Side-chain swaps in a nanobody against the Marinobacter chaperone Tir

The target was the molecular chaperone Tir from Marinobacter.

Target sequence: MTKPFDTVKAYVETLSLHVDQEDTEEQMLVVSAEKQGIHRLVIDCEDDILVIEQYLLDIPSASRDQYRHLLKINRELVHGALCLDEAGTRLIFRDTLALANLDLNELEGSVNALSLMLTEHADDLIQLAQQEGDAA

Starting nanobody, numbered sequentially along the chain: QVKLEESGGGLVQAGRSLRLSCAASEHLSKFRRVGWFRQAPGKERESVAVIHPIRGSTSYADSVKGRFTISRDNAKKTLYLQMNSLKPEDTAVYYCAAIDGLSNLPWSWGQGTQVTVSS

In silico complex, binder last:
């Protein structure tokens, strides 16, 4: 019986994602693919689900209209969502997949959704990241 | 930066029990992992028990399965390790540790508490 983490590692290799870090005991990977906008994407086997997360940027505070815009972007996503961290100060892309019968297309779909979102909304995200402290 | 502070170590006779506590400066649900590691003299640090705070699932080193139980009290921001049927080979410094980063996997460590099991 193949362990789910071994399947995930094989898929990561097939997708040509570079493994930056691996914690084999905790069944977690950090991967990158710079041309696709994938920067330190965490891939984490948690029991029966695979968690796929990338930190995007700090938003220590955001306006009502900015949160509204992020929710509108979420409606465009085929997979995953834009989320806040526990403290509510960091923007994350997050997706979860069932590990039972996980196939390559499911993991690829999450990665492609992230890459496409970054391509389509880079200017919006850059504006969010730059607004801090600009009084002029 | 999370602060982790262990307590409950000491000298104990083989076959007896001990309970370790770890006070965290943050809610345990913040972490991707929180758990206990140990390091015996002349050996590498090893994982003992790890919990996923949000879902509550646990994993254990083979050498402690059935004897040790990891648990938590989220309201108190406290992680526990119940150590039953202690053996001399359980003698080590025990560390509380957490993975609290979003995009890196480094463990944050407590200062450790000594557990010594005499025969």
């Amino acid at each position: 019986m193949t362990k789910p983490f071994d399947t995930v590692k094989a898929y990561v290799e097939t997708l040509s994602l570079h493994v930056d870090q691996e914690d084999t005991e905790e069944q977690m990977l950090v991967v990158s693919a710079e041309k696709q906008g994938i920067h330190r994407l965490v891939i984490d086997c948690e029991d029966d689900i695979l968690v796929i997360e990338q930190y995007l940027l700090d938003i220590p505070s955001a306006s009502r209209d900015q949160y509204r815009h992020l929710l509108k972007i979420n409606r465009e996503l085929v997979h995953g969502a834009l989320c806040l961290d526990e403290a509510g100060t960091r923007l994350i892309f997050r997706d979860t997949l069932a590990l039972a019968n996980l196939d390559l297309n499911e993991l690829e779909g999450s990665v492609n959704a992230l890459s496409l979102m970054l391509t389509e909304h880079a200017d919006d995200l850059i504006q969010l990241a730059q607004q801090e402290g600009d009084a002029a | 930066q999370v602060k982790l502070e262990e307590s409950g170590g000491g000298l104990v006779q083989a076959g007896r029990s001990l309970r370790l506590s770890c006070a965290a400066s943050e809610h345990l649900s913040k972490f991707r992992r929180v758990g206990w590691f140990r390091q015996a003299p002349g050996k590498e640090r090893e994982s003992v028990a790890v919990i996923h705070p949000i879902r509550g699932s646990t994993s254990y080193a083979d050498s402690v399965k059935g004897r040790f139980t990891i648990s938590r009290d989220n309201a108190k921001k406290t992680l526990y390790l119940q150590m039953n049927s202690l053996k001399p080979e359980d003698t080590a410094v025990y560390y509380c540790a957490a993975i609290d980063g979003l995009s890196n996997l480094p463990w944050s460590w407590g200062q450790g508490t000594q557990v010594t099991v005499s025969s």

Every verdict on binding came from a prediction, with structures and outcomes alike computed rather than measured.

The first swap, L105F, replaced a CDR3 leucine that lay against target Q21, D23, M28 and V30 and hydrogen-bonded to Q21 through its backbone. The variant was predicted to bind on par with the starting design, which remained the reference, the best design so far. Phenylalanine touched the same residues but lost the hydrogen bond, so the larger ring apparently offered no net gain.

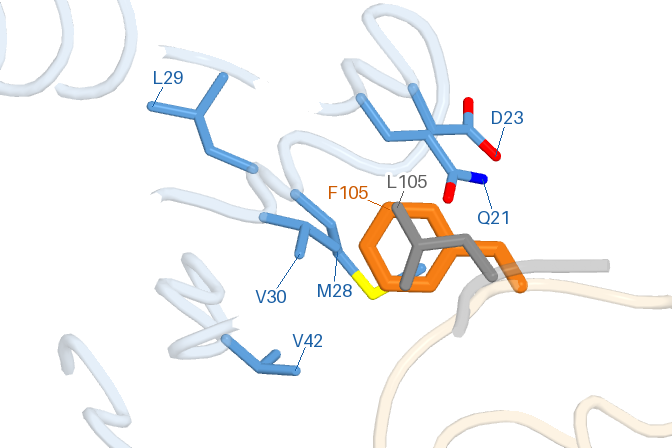
L105F, with the old side chain in gray, the new one in orange, and target residues including Q21, D23, M28 and V30 in blue. These views use one predicted model apiece and draw its polar contacts as dashes; only those that persist from model to model count as bonds in the text.

In K30D/S57G/N104T, the original K30 in CDR1 had grazed target E86, S57 in CDR2 had hydrogen-bonded to target D47, and N104 in CDR3 to target R40. The computed consequence was strengthened binding, and this variant became the reference. D30 rested on target E86 and bonded to its backbone, despite the like charge of target D85 nearby. T104 met target V30, and binder H27 gained contact with target E86 and A87. Closer CDR1 packing may have outweighed the lost hydrogen bonds, although no single swap could be credited.

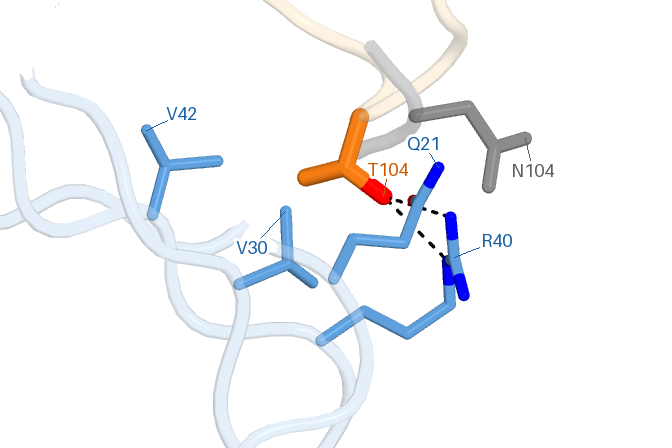
N104T beside target Q21, V30, R40 and V42.

R33Q replaced a CDR1 arginine that formed salt bridges with target E26 and D44 and bonded to the backbone of that glutamate. According to the model, the swap likely diminished binding greatly, and it was dropped. No reliable pose emerged. Glutamine can donate hydrogen bonds, but it is shorter and neutral, and probably could not hold these acidic groups as arginine did.

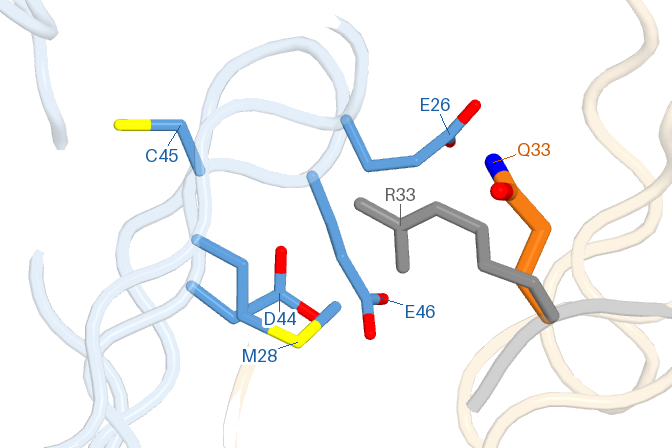
R33Q, overlaid on the reference pose, near target E26, D44 and E46.

D30R/R32E reversed two CDR1 charges. D30 had leaned on target E86, while R32 had covered target M28 and V42 and paired with target E53, close to the positive target R94. The swaps were expected to lower affinity sharply and were discarded. The variant could not be placed with confidence. A glutamate facing target E53 may have been repelled, but the loss of the D30 contacts could also have mattered.

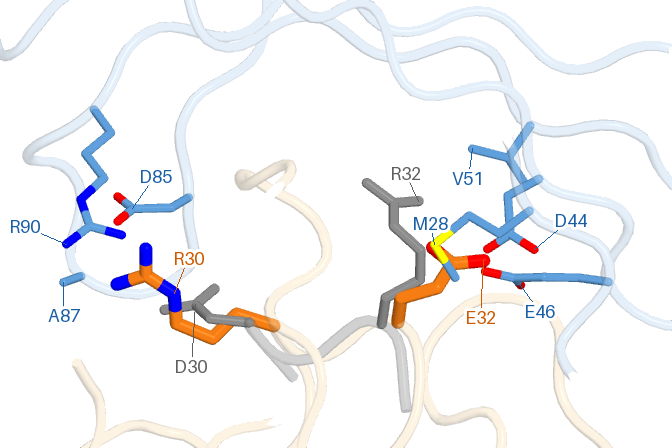
D30R/R32E, overlaid on the reference pose, near target M28, D44, D85 and R90.

R32S/G57F changed the same arginine, along with a glycine that only brushed target D47. The variant was predicted to bind far more weakly than the reference and was set aside. It had no dependable pose. Serine may have been too small to cover target M28 and V42, or phenylalanine too bulky for the glycine's place.

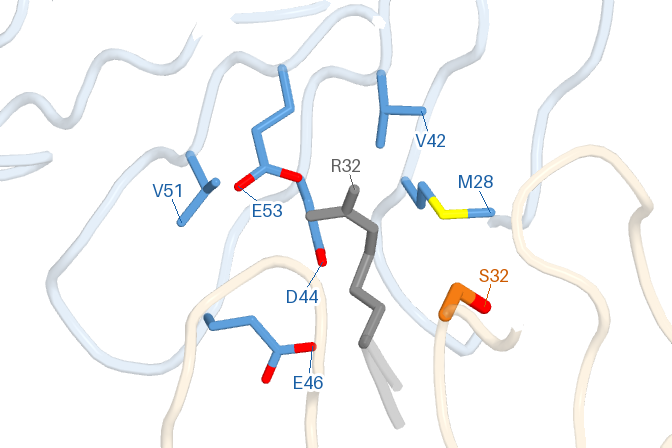
R32S among target M28, V42, D44 and E53.

I99T altered a CDR3 isoleucine that sat against target M28. The modelled consequence was greatly weakened binding, so isoleucine stayed. No trustworthy structure resulted. Threonine keeps the branched shape but is smaller and carries a hydroxyl, which suggested that this position needed nonpolar bulk, whether to cover the methionine or to support the loop.

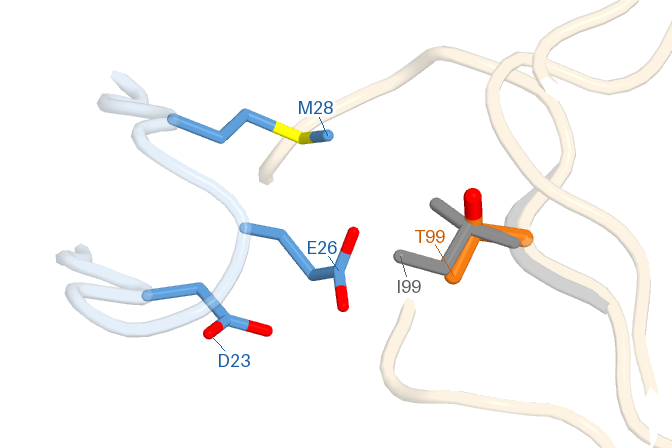
I99T, overlaid on the reference pose, near target D23, E26 and M28.

R32F/P53I replaced the arginine that touched target M28, V42 and E53, and a CDR2 proline with no lasting target contact. By the model's account, the pair likely enhanced binding, and it entered the reference. F32 lay across target M28, V42, D44 and E53. I53 made no steady contact, but its neighbor I54 now reached target V51 and R94, and binder D30 shifted its packing from target E86 to D85. The salt bridge was evidently dispensable here. The ring may have preserved packing while relieving repulsion from target R94, and removing proline may have let CDR2 settle differently.

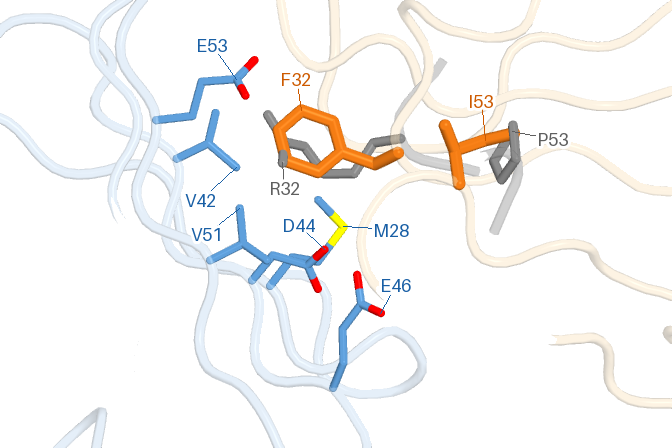
R32F/P53I with target M28, V42, D44 and E53.

F32Y/L102R added a hydroxyl to that ring and replaced a CDR3 leucine resting on target Y55 and R90. The swaps were expected to lower affinity substantially and were not kept. The pose shifted, and Y32 hydrogen-bonded to target D44 but retained packing only with V42. R102 kept the leucine's partners and gained a salt bridge to target D58, while bringing its charge close to R90. CDR1 lost contacts with target D85 and E86 and bonded to R90 instead. The new polar bonds seemingly failed to repay the lost packing and added repulsion.

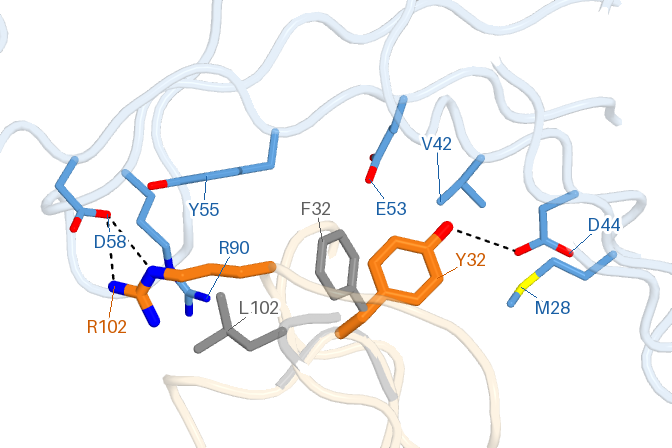
F32Y/L102R, with the old binder overlaid on the new pose, near target V42, D44, Y55, D58 and R90.

I54V/L102I shortened the side chain touching target V51 and R94 and moved the branch point of the one touching target Y55 and R90. The variant was predicted to bind much more weakly than the reference, which stood. No convincing pose was found. Both swaps preserved nonpolar character, so exact reach or shape probably mattered at one or both sites.

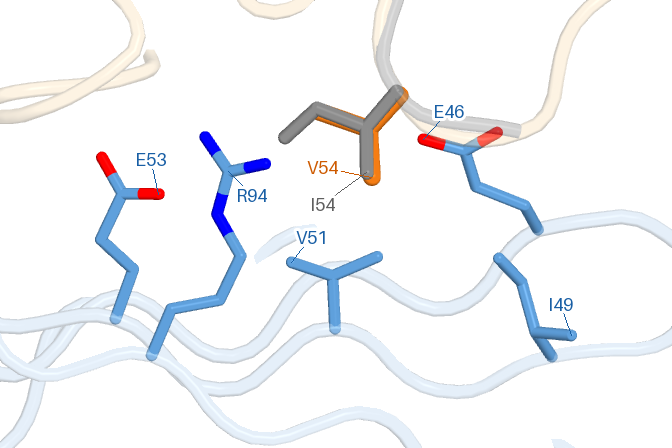
I54V, overlaid on the reference pose, near target I49, V51 and R94.

R33T/L105W removed the arginine that by now bridged target E26, D44 and E46, and enlarged the leucine lying along target Q21, E22, D23, M28 and V30. The computed consequence was severely weakened binding, and neither swap was retained. The binder's placement was uncertain. Given R33Q, the lost charge was a plausible cause, though tryptophan may also have crowded its site.

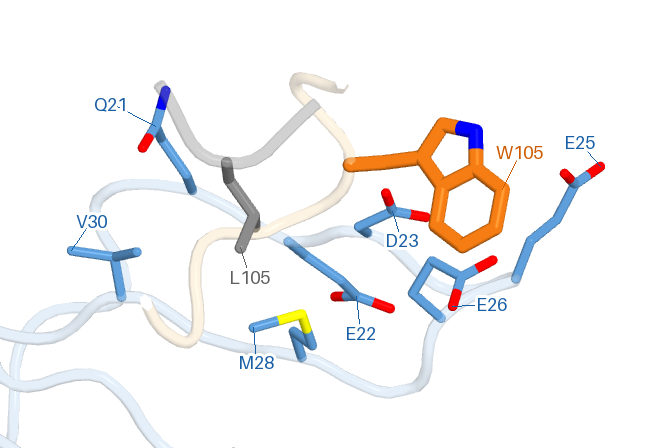
L105W, overlaid on the reference pose, near target Q21, D23, M28 and V30.

H52R exchanged a CDR2 histidine that hydrogen-bonded to target E46. The model indicated that the swap likely enhanced binding, and it was carried forward. R52 lay against target E46 and D47 and formed a salt bridge with D47, while binder R33 gained contact with target M28 and the backbone of target C45. A longer, reliably positive side chain probably suited this acidic stretch better than a mostly neutral histidine.

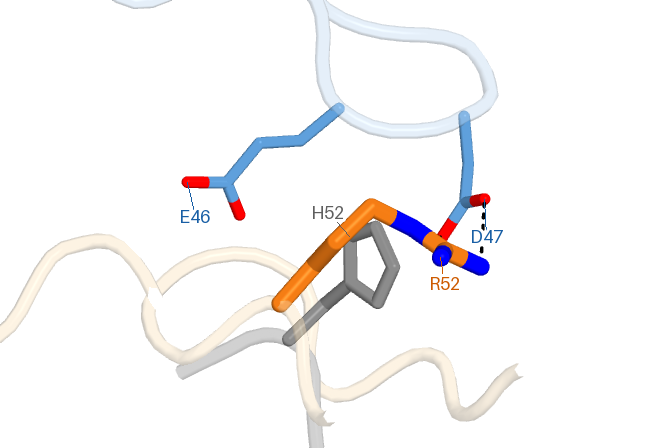
H52R beside target E46 and D47.

R55T replaced a CDR2 arginine that paired with target D48, touched target E46, D47 and I49, and bonded to E46 through its own backbone. The swap was expected to leave affinity about intact, and the reference was unchanged. Threonine lost the salt bridge but kept the packing and backbone bond, and its new hydrogen bonds to target E46 and D47 plausibly made up the difference.

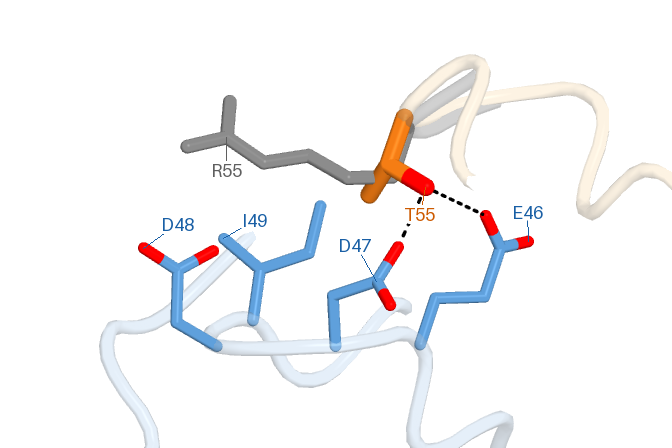
R55T beside target E46, D47, D48 and I49.

R55I/S103G changed that arginine together with a CDR3 serine whose backbone bonded to target R40. The variant was predicted to bind more weakly than the reference and was dropped. Both backbone bonds survived, as did the packing at position 55, but isoleucine offered the acids neither a charge nor a hydroxyl. Binder R33 also lost its bond to target C45, and R52 its packing against target D47. The contrast with threonine suggested a preference for polarity at 55, although the glycine's share was unresolved.

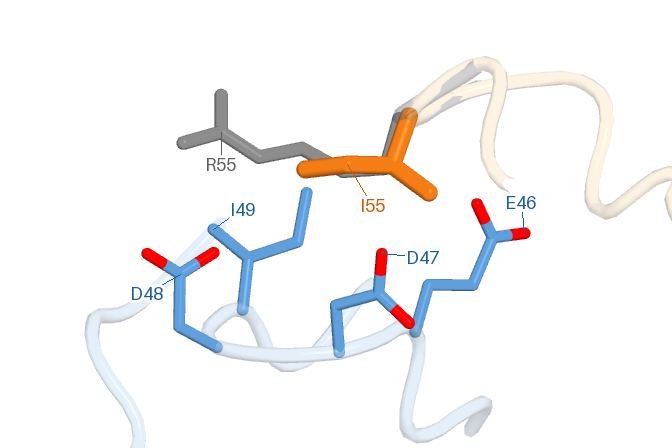
R55I beside target E46, D47, D48 and I49.

R52H/R55Y removed the two arginines paired with target D47 and D48. The modelled consequence was much weaker binding, so both arginines stayed. No clear pose remained to inspect. Because R52H merely restored the previous reference, tyrosine at 55 was the likelier source of disruption, perhaps through its bulk or by leaving this acidic loop without either positive partner.

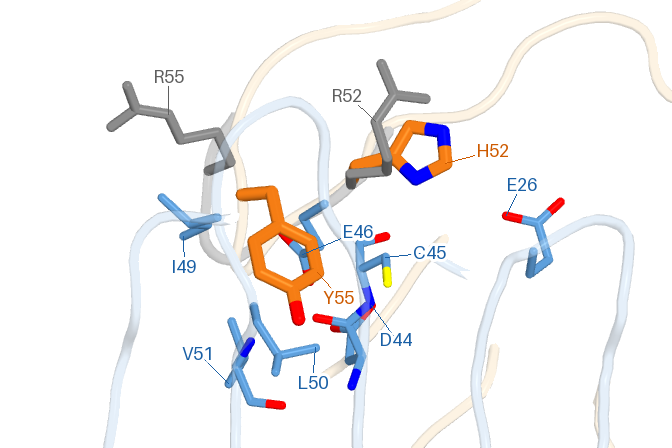
R52H/R55Y, overlaid on the reference pose, near target D44, E46, I49 and V51.

S103G/P106D replaced the serine whose backbone bonded to target R40 and a CDR3 proline that skimmed target Q21. Judging from the model, the pair likely enhanced binding, and the variant became the reference. D106 hydrogen-bonded to target Q21, whereas G103 only grazed target V30, R40 and V42. Some contacts elsewhere lapsed, including the bond from binder S29 to target E86, so the contacts explained the gain only in part. The new bond or a more adaptable loop may have helped, but neither swap was tried alone.

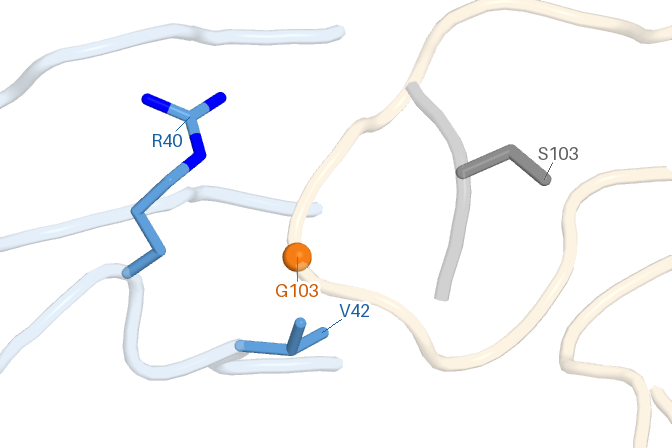
S103G, with the old binder overlaid on the new pose, near target R40 and V42.

R33S shortened the arginine that lay on target M28 and bridged target E26, D44 and E46. The swap was expected to lower affinity steeply and was rejected. Serine managed only a hydrogen bond to target E26, and binder R52 turned toward that glutamate, giving up its salt bridge with target D47. One arginine apparently could not serve both acidic sites.

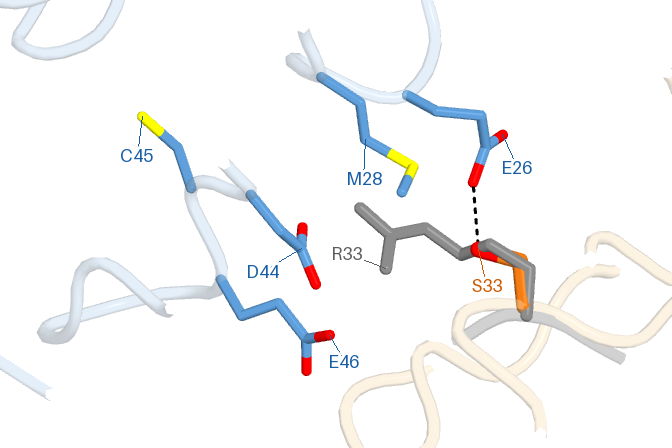
R33S among target E26, M28, D44 and E46.

The best design overall was therefore the S103G/P106D variant, which carried K30D/R32F/H52R/P53I/S57G/S103G/N104T/P106D relative to the start. It was predicted to bind far better than the starting nanobody, with a confidently modelled interface.

Final sequence: QVKLEESGGGLVQAGRSLRLSCAASEHLSDFFRVGWFRQAPGKERESVAVIRIIRGGTSYADSVKGRFTISRDNAKKTLYLQMNSLKPEDTAVYYCAAIDGLGTLDWSWGQGTQVTVSS

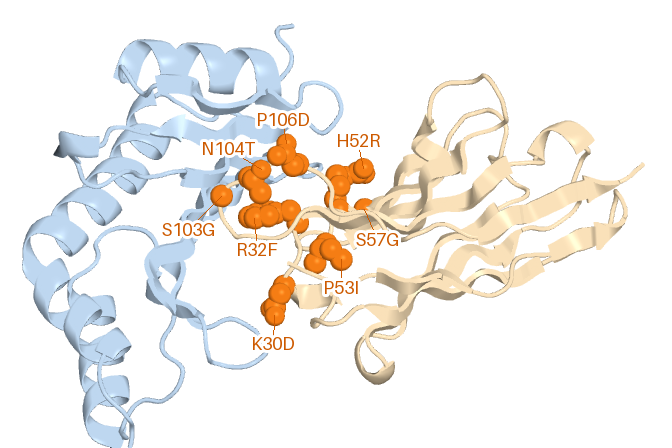
The final complex, with the target in pale blue, the binder in pale orange, and side chains that differ from the start as orange spheres.

Taken together, the predictions favored positive charge facing the target's acidic residues. Binder R33, spanning target E26, D44 and E46, was the clearest requirement, since every variant lacking it fared far worse. Arginine also suited position 52, opposite target D47, while position 55 accepted either arginine or a hydrogen-bonding threonine.

Beside these charges, the predictions favored closely fitted nonpolar side chains: F32 over target M28 and V42, I99 on target M28, I54 against target V51 and R94, L102 against target Y55 and R90, and leucine or phenylalanine at 105 over target M28 and V30. D30, I53, G57, G103, T104 and D106 were favored too, although, like F32, only as parts of combined swaps. The predictions argued against neutral replacements at 33 and threonine at 99. Less certainly, because the swaps came in pairs, they also disfavored small, acidic or hydroxyl-bearing residues at 32, isoleucine or tyrosine at 55, and even conservative reshaping at 54 and 102.